Engineer: The target is a DUF4440 domain-containing protein from Actinomycetota: MSRESVEIVRSAVDAWNRRDGPLWTKYAAPDVEWMPAGPAAVEGTVYRGYDEVLSGLESVWQSWDVVFFEESEIRDLDDTVLWLGRLKLRGAASHVELDQEFAVHFVLREGKLVSVHAFLGWRPGLEDAGLPE

The starting design is a 94-residue minibinder: MSKLYKKLYNQAAIVFVIALINVLKENGDSLTEEELRKEVIKKFLDKFVKKSDEEALIIIVKILKILLKKYFDDVNFDDVDEIYAEKIKEKRKQ

This is the structural model for those sequences.
Amino acid sequence: MSRESVEIVRSAVDAWNRRDGPLWTKYAAPDVEWMPAGPAAVEGTVYRGYDEVLSGLESVWQSWDVVFFEESEIRDLDDTVLWLGRLKLRGAASHVELDQEFAVHFVLREGKLVSVHAFLGWRPGLEDAGLPE
Amino acid sequence: MSKLYKKLYNQAAIVFVIALINVLKENGDSLTEEELRKEVIKKFLDKFVKKSDEEALIIIVKILKILLKKYFDDVNFDDVDEIYAEKIKEKRKQ
């Protein structure tokens, strides 16, 4: 359990919201794994290490003119942190706007993110973290 | 593949998965595959028809057909065209 872990997660999410990939990698271990939500999850995609994670983030940022993760609740689970919030998206090409419940289950080791598992919904995130609704 | 197409594909793919999740959440296991597919098409198109210009919509409908083949085994594309036509008619009445 660590308040430091919650603050690291908040800082990492802030780096995502600022589109600051280099800053984000400062919070992550070099062997970090990101399991994205959505179509990539259906295909079983895992981004491993700084280069793959940054490339995946760049693809998201290139596709959307607004990508914003709004925190609703954070649960400190000692060895992990469950982030619950909303994903807000706007795409200039189609003019689509989305506001979707979103969850991320973060695993930390020695103060660094080692696993980032994202979900389009709170329920699958709670299940991944072993929590009841 | 053009930059526009790639952006539209990525935007549509996320919208599609979200539509699928929301239809399943709203209906549980009560829908047949055909009913599920039609509801997903409706929810998907609702996100684009009122907001996207005609050029983008032509591409988005083609992408929808590609996405349907990825997620469903036996897809009738006439359903896409019929539902799209209905949504366009509804837009013009507004």
């Amino acid at each position: 359990m660590s308040r430091e872990s919650v603050e690291i997660v908040r800082s990492a999410v802030d780096a995502w919201n600022r589109r600051d990939g280099p800053l984000w990698t400062k919070y992550a271990a070099p062997d970090v794994e990101w399991m994205p939500a959505g179509p990539a999850a259906v295909e079983g995609t895992v981004y491993r290490g700084y280069d793959e994670v940054l490339s995946g983030l760049e693809s998201v940022w290139q596709s959307w003119d607004v990508v914003f993760f709004e925190e609703s609740e954070i649960r400190d689970l000692d060895d992990t942190v469950l982030w619950l919030g909303r994903l807000k998206l706007r795409g200039a090409a189609s003019h689509v706007e989305l506001d979707q419940e979103f969850a991320v289950h973060f695993v930390l080791r020695e103060g660094k993110l080692v696993s980032v598992h994202a979900f389009l919904g709170w329920r699958p995130g709670l299940e991944d973290a072993g929590l009841p609704e | 593949m053009s930059k526009l197409y790639k952006k539209l594909y990525n935007q549509a793919a996320i919208v599609f998965v979200i539509a699928l999740i929301n239809v399943l959440k709203e209906n549980g296991d009560s829908l047949t595959e055909e009913e599920l597919r039609k509801e997903v098409i409706k929810k998907f198109l609702d996100k684009f028809v009122k907001k996207s210009d005609e050029e983008a919509l032509i591409i988005i409908v083609k992408i929808l057909k590609i996405l349907l083949k990825k997620y469903f085994d036996d897809v009738n594309f006439d359903d896409v065209d019929e539902i799209y036509a209905e949504k366009i008619k509804e837009k013009r009445k507004q």

Where do they meet?

Analyst: Binder helix 1 runs across target P39, W64, L98 and L120, with its Q11 hydrogen bonding to target S63 and S94. Binder helix 2 and the following loop lie against target residues 94 to 98, and helix 3 reaches target V42 and E43. These structures are predictions, and each effect comes from comparing modelled interfaces, with nothing measured. Every variant is judged against the parent, the best design so far.

Engineer: What happens with V15I in helix 1 and K70R in helix 3?

Analyst: The modelled interaction gets weaker. The larger I15 adds target V96 to its contact with L98, and R70 keeps the salt bridge to target E43. Binder I18 replaces K47 against L98. Both mutations are conservative, the contacts don't explain the drop, and the starting design remains the parent.

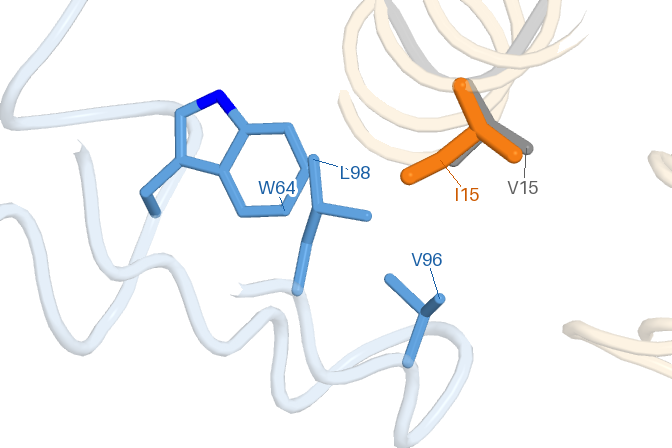
V15I near target W64, V96 and L98, with the old side chain gray, the new one orange and target residues blue. The close-ups each come from a single predicted structure, whose polar contacts are dashed; some don't hold up in repeat predictions, and the text doesn't count them.

Engineer: And L4M in helix 1 with S52G in the loop after helix 2?

Analyst: Predicted affinity falls. L4 only grazes target A93, and M4 has no lasting contact. G52 loses serine's hydrogen bond to the target S94 backbone. That loss, along with glycine's flexibility, may contribute, but the mutations aren't separated.

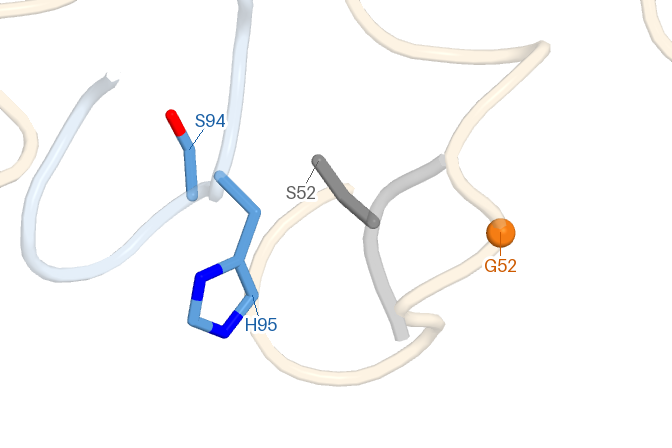
S52G beside target S94 and H95.

Engineer: What about A13S in helix 1 with S52E?

Analyst: This variant is expected to be a weaker binder. S13 still meets target P39, though a hydroxyl may suit that nonpolar ring less well. E52 trades the S94 backbone bond for hydrogen bonds to target H95, while binder L8 loses contact with S94. New bonds don't guarantee a gain.

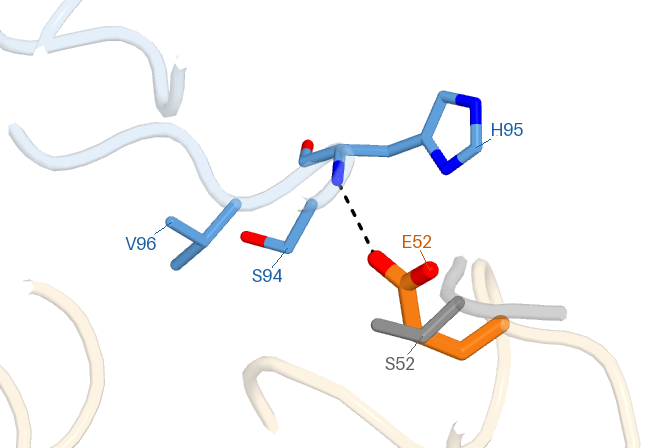
S52E with target S94, H95 and V96.

Engineer: How does K51R in helix 2 fare with I60P in helix 3?

Analyst: The pair is predicted to be deleterious. R51 preserves lysine's contact with target H95 and salt bridge to E97. P60 loses a faint touch on target S94, and binder S52 loses its bond there. Proline could disturb helix 3, though its effect isn't isolated.

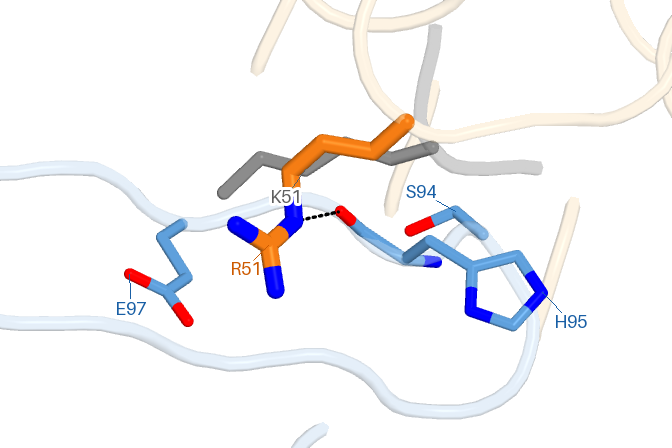
K51R alongside target S94, H95 and E97.

Engineer: What do Q11M and K51P do?

Analyst: They make the design far less likely to bind, by the model. It cannot be placed reliably on the target, so there are no new contacts to read. Methionine cannot reproduce glutamine's bonds to target S63 and S94, and proline removes the charge facing E97 and may distort helix 2. Either could be costly.

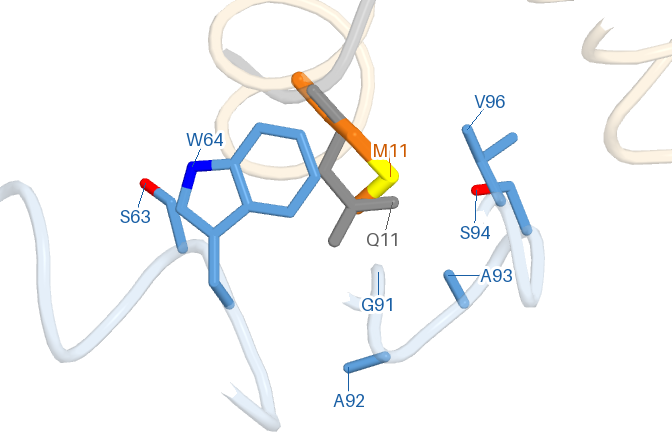
Q11M and the target site around S63, W64 and S94.

Engineer: Take A13V and K25Q, both in helix 1.

Analyst: Predicted affinity is about unchanged. V13 stays against target P39, while binder V17 shifts from G38 and P39 to L120. The uncharged Q25 gives up the salt bridge to target E101, and binder K70 loses its bridge to E43. Neither bridge looks essential. The parent stays, as it does after any neutral result.

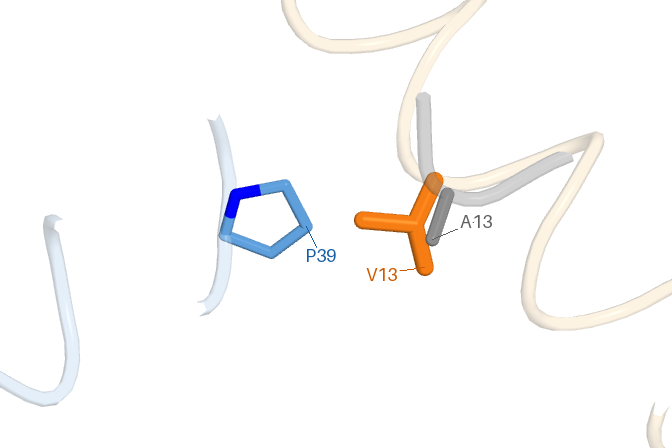
A13V next to target P39.

Engineer: And Q11M paired with I21A in helix 1?

Analyst: The modelled interaction gets much weaker. M11 sits among target S63, W64, G91 and S94 but makes none of glutamine's hydrogen bonds, and the short A21 no longer reaches target L120. Binder K51 and S52 also lose their bonds to target E97 and S94. Filling the space at 11 seems insufficient, although I21A may share the blame.

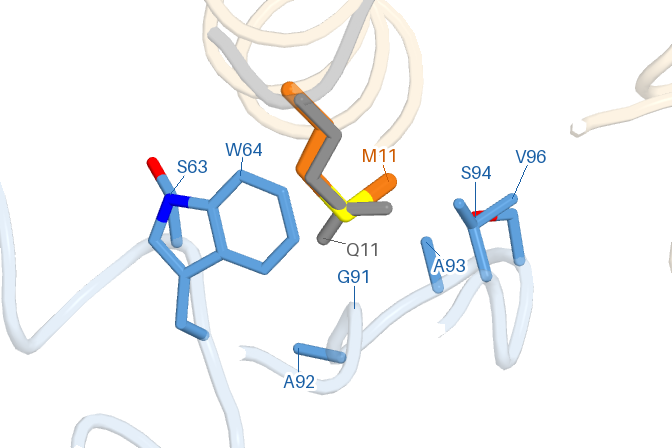
Q11M among target S63, W64, G91 and S94.

Engineer: What comes of Q11E with K51V?

Analyst: Predicted affinity rises, and this variant becomes the parent. E11 keeps contact with target W64 and G91 and the bonds to S94, and swaps the S63 backbone bond for bonds to the A92 and A93 backbone. A carboxylate is well suited to accepting hydrogen bonds from a loop's backbone NH groups. V51 still touches target H95 but gives up the E97 salt bridge. Elsewhere, binder V15 gains target V96 and N22 bonds to Q100, while N10 loses its bond to S63. The credit belongs to the pair.

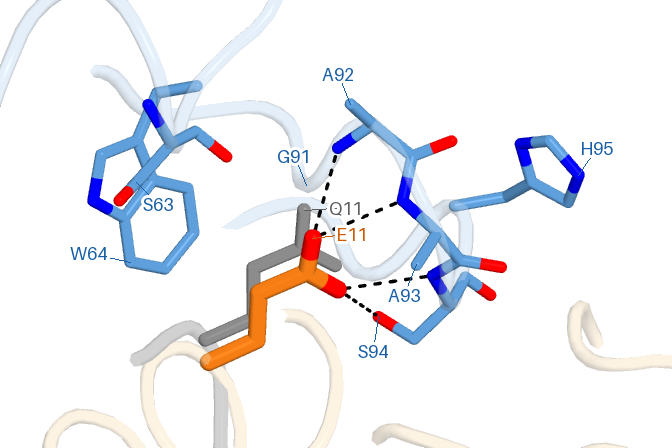
Q11E by target W64 and the stretch from G91 to H95.

Engineer: On that parent, what about E11L with A13S?

Analyst: This is expected to be a far weaker binder, and the model finds no dependable placement for it. Leucine cannot bond to the target's A92 to S94 loop, and serine puts a polar group where alanine meets target P39. The earlier A13S variant still docks, which points toward E11L as the larger problem.

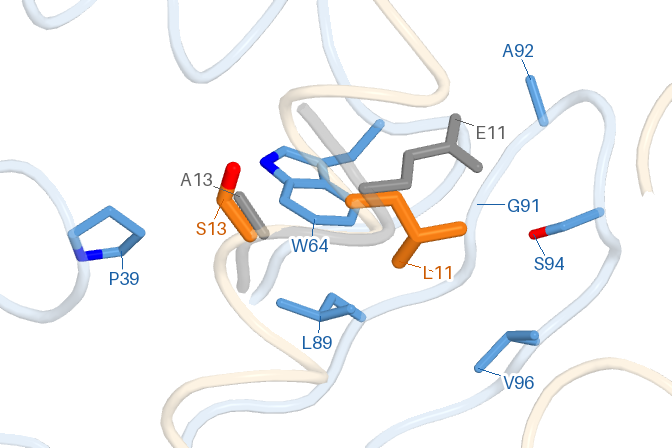
E11L and A13S, with target P39, W64, G91 and S94.

Engineer: And L4I with E11I?

Analyst: Predicted affinity falls sharply. I4 loses a marginal contact with target A93. I11 rests against target W64, G91 and S94 without hydrogen bonding to the loop. Binder N10 regains its bond to S63, but V15 and N22 lose V96 and Q100. Every variant with a hydrophobic residue at 11 fares badly, suggesting that the polar bonds matter there.

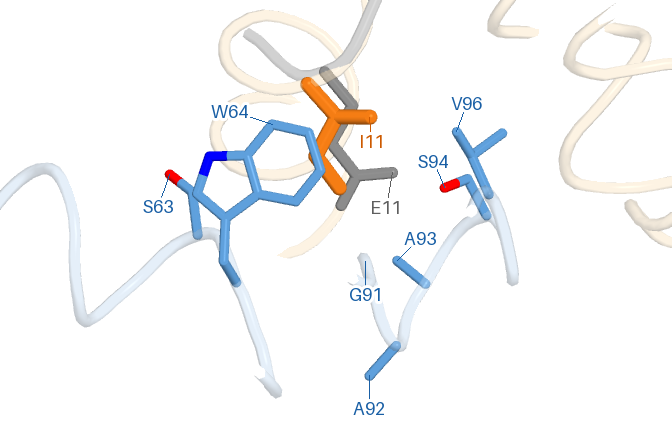
E11I near target W64, G91 and S94.

Engineer: What is the effect of I14M in helix 1 with V51S?

Analyst: The modelled interaction gets stronger, so both mutations pass into the new parent. M14 keeps isoleucine's contacts with target P39 and W64 and extends to G38 and L120. Its long, flexible chain plausibly fits this largely nonpolar patch better. S51 stays by target H95 and adds a hydrogen bond to the S94 backbone, which valine's side chain cannot make. Binder N10 also recovers its bond to S63. Either mutation could supply the gain.

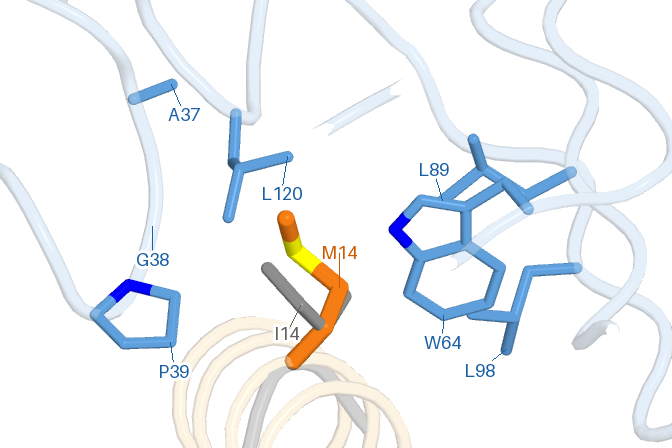
I14M amid target G38, P39, W64 and L120.

Engineer: How about I21T with I58L in helix 3?

Analyst: They are predicted to be neutral. The smaller, more polar T21 still reaches target L120, and position 58 has no persistent target contact with either side chain. Binder N10 loses its bond to S63 at no evident cost.

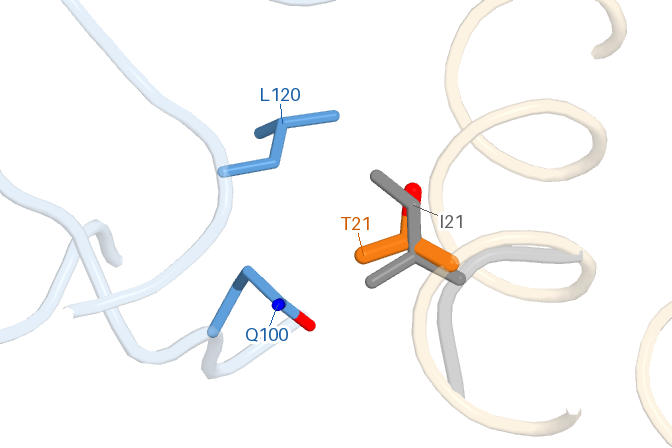
I21T near target Q100 and L120.

Engineer: And Y5E with I18M, both in helix 1?

Analyst: The design is about as likely to bind as the parent, by the model. Position 5 stays off the target. M18 keeps isoleucine's contacts with target Q100 and L120 and adds L98, but the extra reach brings no clear benefit.

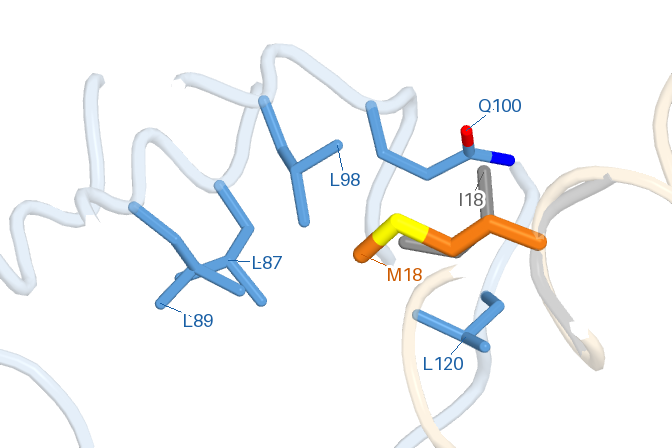
I18M facing target L98, Q100 and L120.

Engineer: What about E11Q with F48W in helix 2?

Analyst: This variant is expected to be a weaker binder. Q11 bonds to target S63 and S94, giving up the A92 and A93 backbone. W48 lies against target S94 and V96 as phenylalanine does, but binder S51 and S52 both lose their bonds to the S94 backbone, while K47 gains one to the E97 backbone. The bulkier ring may shift this edge of the binder.

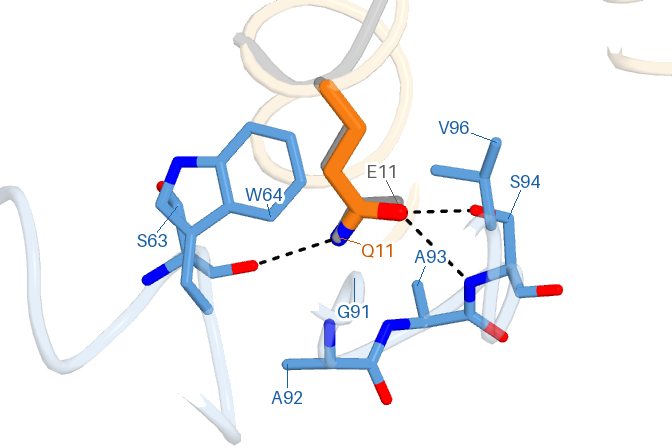
E11Q with target S63, W64 and A92 to S94.

Engineer: Suppose I18M is combined with K25E.

Analyst: Predicted affinity holds level. M18 again adds target L98. Reversing the charge at 25 replaces the salt bridge to target E101 with one to R123, so this spot appears able to accommodate either sign.

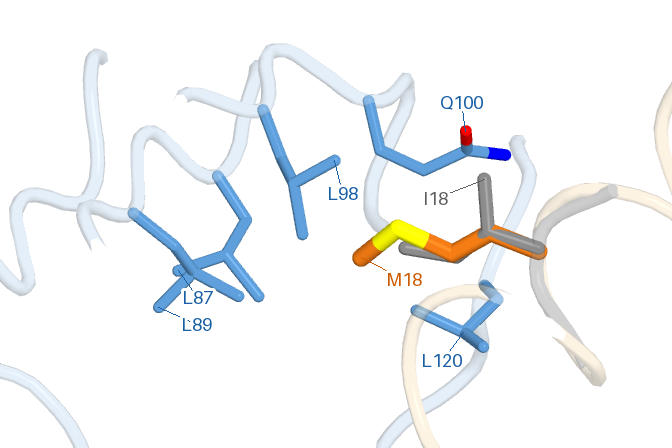
I18M among target L89, L98, Q100 and L120.

Engineer: And I18M with N27Y in helix 1?

Analyst: The modelled interaction stays much the same. Neither asparagine nor tyrosine at 27 engages the target, and M18 again spans target L98, Q100 and L120. Across these pairings, methionine and isoleucine look interchangeable at 18.

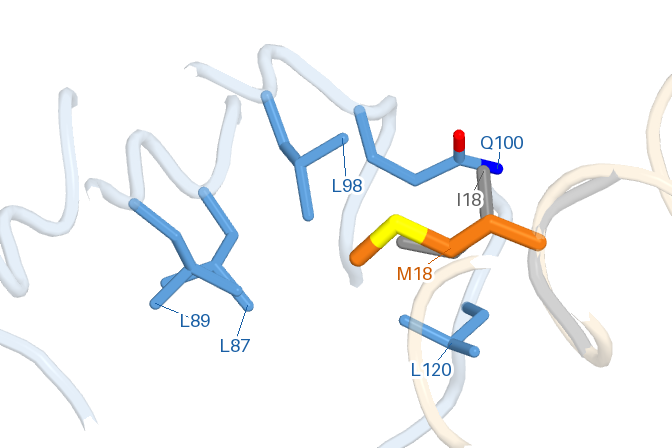
I18M beside target L98, Q100 and L120.

Engineer: What does E11Q do together with K25E?

Analyst: The combination is predicted to be neutral. Q11 again bonds to target S63 and S94, binder K7 loses contact with A93, and E25 has no stable partner this time. Glutamine thus seems an adequate substitute here, implying that hydrogen bonding matters more than charge at 11. It also makes F48W the likelier cause of the earlier drop.

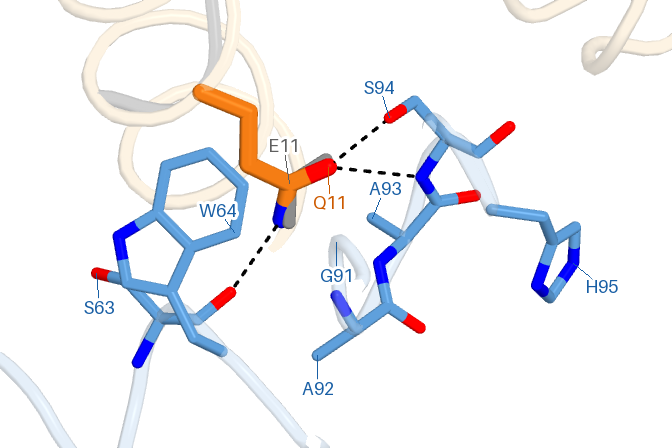
E11Q next to target S63, W64 and A92 to S94.

Engineer: How do S51Y and S52A fare?

Analyst: Predicted affinity hardly moves. Both serine bonds to the target S94 backbone disappear, and A52 only brushes that residue. However, the broad ring of Y51 lies along target H95, V96 and E97, which may compensate. Those bonds are therefore not indispensable, and their loss in earlier variants may be only part of the explanation.

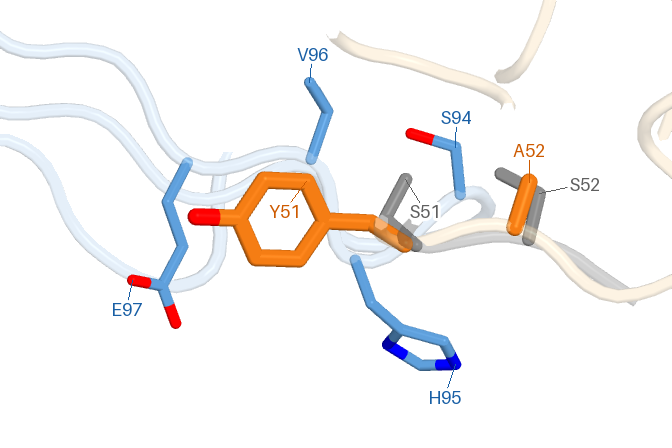
S51Y and S52A along target S94, H95, V96 and E97.

Engineer: And A13I with I21V?

Analyst: This is expected to bind about as well as the parent. I13 stays against target P39 and V21 against L120, so both nonpolar contacts survive the changes in size. Binder N10 loses its bond to S63, again without apparent penalty.

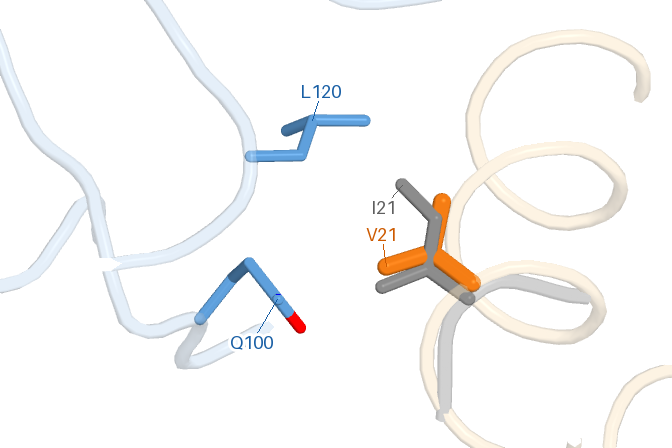
I21V close to target Q100 and L120.

Engineer: Which design is best overall?

Analyst: The parent carrying Q11E, I14M and K51S, the last reached by way of valine. It is expected to be a stronger binder than the starting design, and its interface is modelled with confidence: MSKLYKKLYNEAAMVFVIALINVLKENGDSLTEEELRKEVIKKFLDKFVKSSDEEALIIIVKILKILLKKYFDDVNFDDVDEIYAEKIKEKRKQ

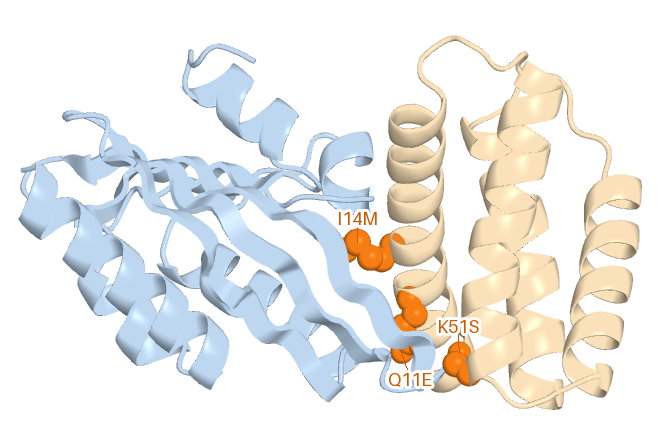
The final complex, with the target pale blue, the binder pale orange and side chains that differ from the start as orange spheres.

Engineer: So what does this target want from a binder?

Analyst: The predictions favor a polar anchor at binder position 11, glutamate or glutamine, hydrogen bonded to the target loop around S94. Around it they favor nonpolar side chains along helix 1: methionine at 14 against target P39, W64 and L120, valine at 15 against V96 and L98, and isoleucine or methionine at 18. Position 13 accepts alanine, valine or isoleucine, and 21 accepts isoleucine, valine or threonine.

Along target S94 to V96, they favor phenylalanine at binder 48 and serines at 51 and 52, with tyrosine and alanine at those two positions a comparable pair. The salt bridges from binder 25 and 70 appear dispensable.

The clearest thing to avoid is a hydrophobic residue at 11. Helix prolines at 51 or 60, tryptophan at 48, serine at 13, alanine at 21, and glycine or glutamate at 52 also appear only in variants with lower predicted affinity, though always alongside another mutation.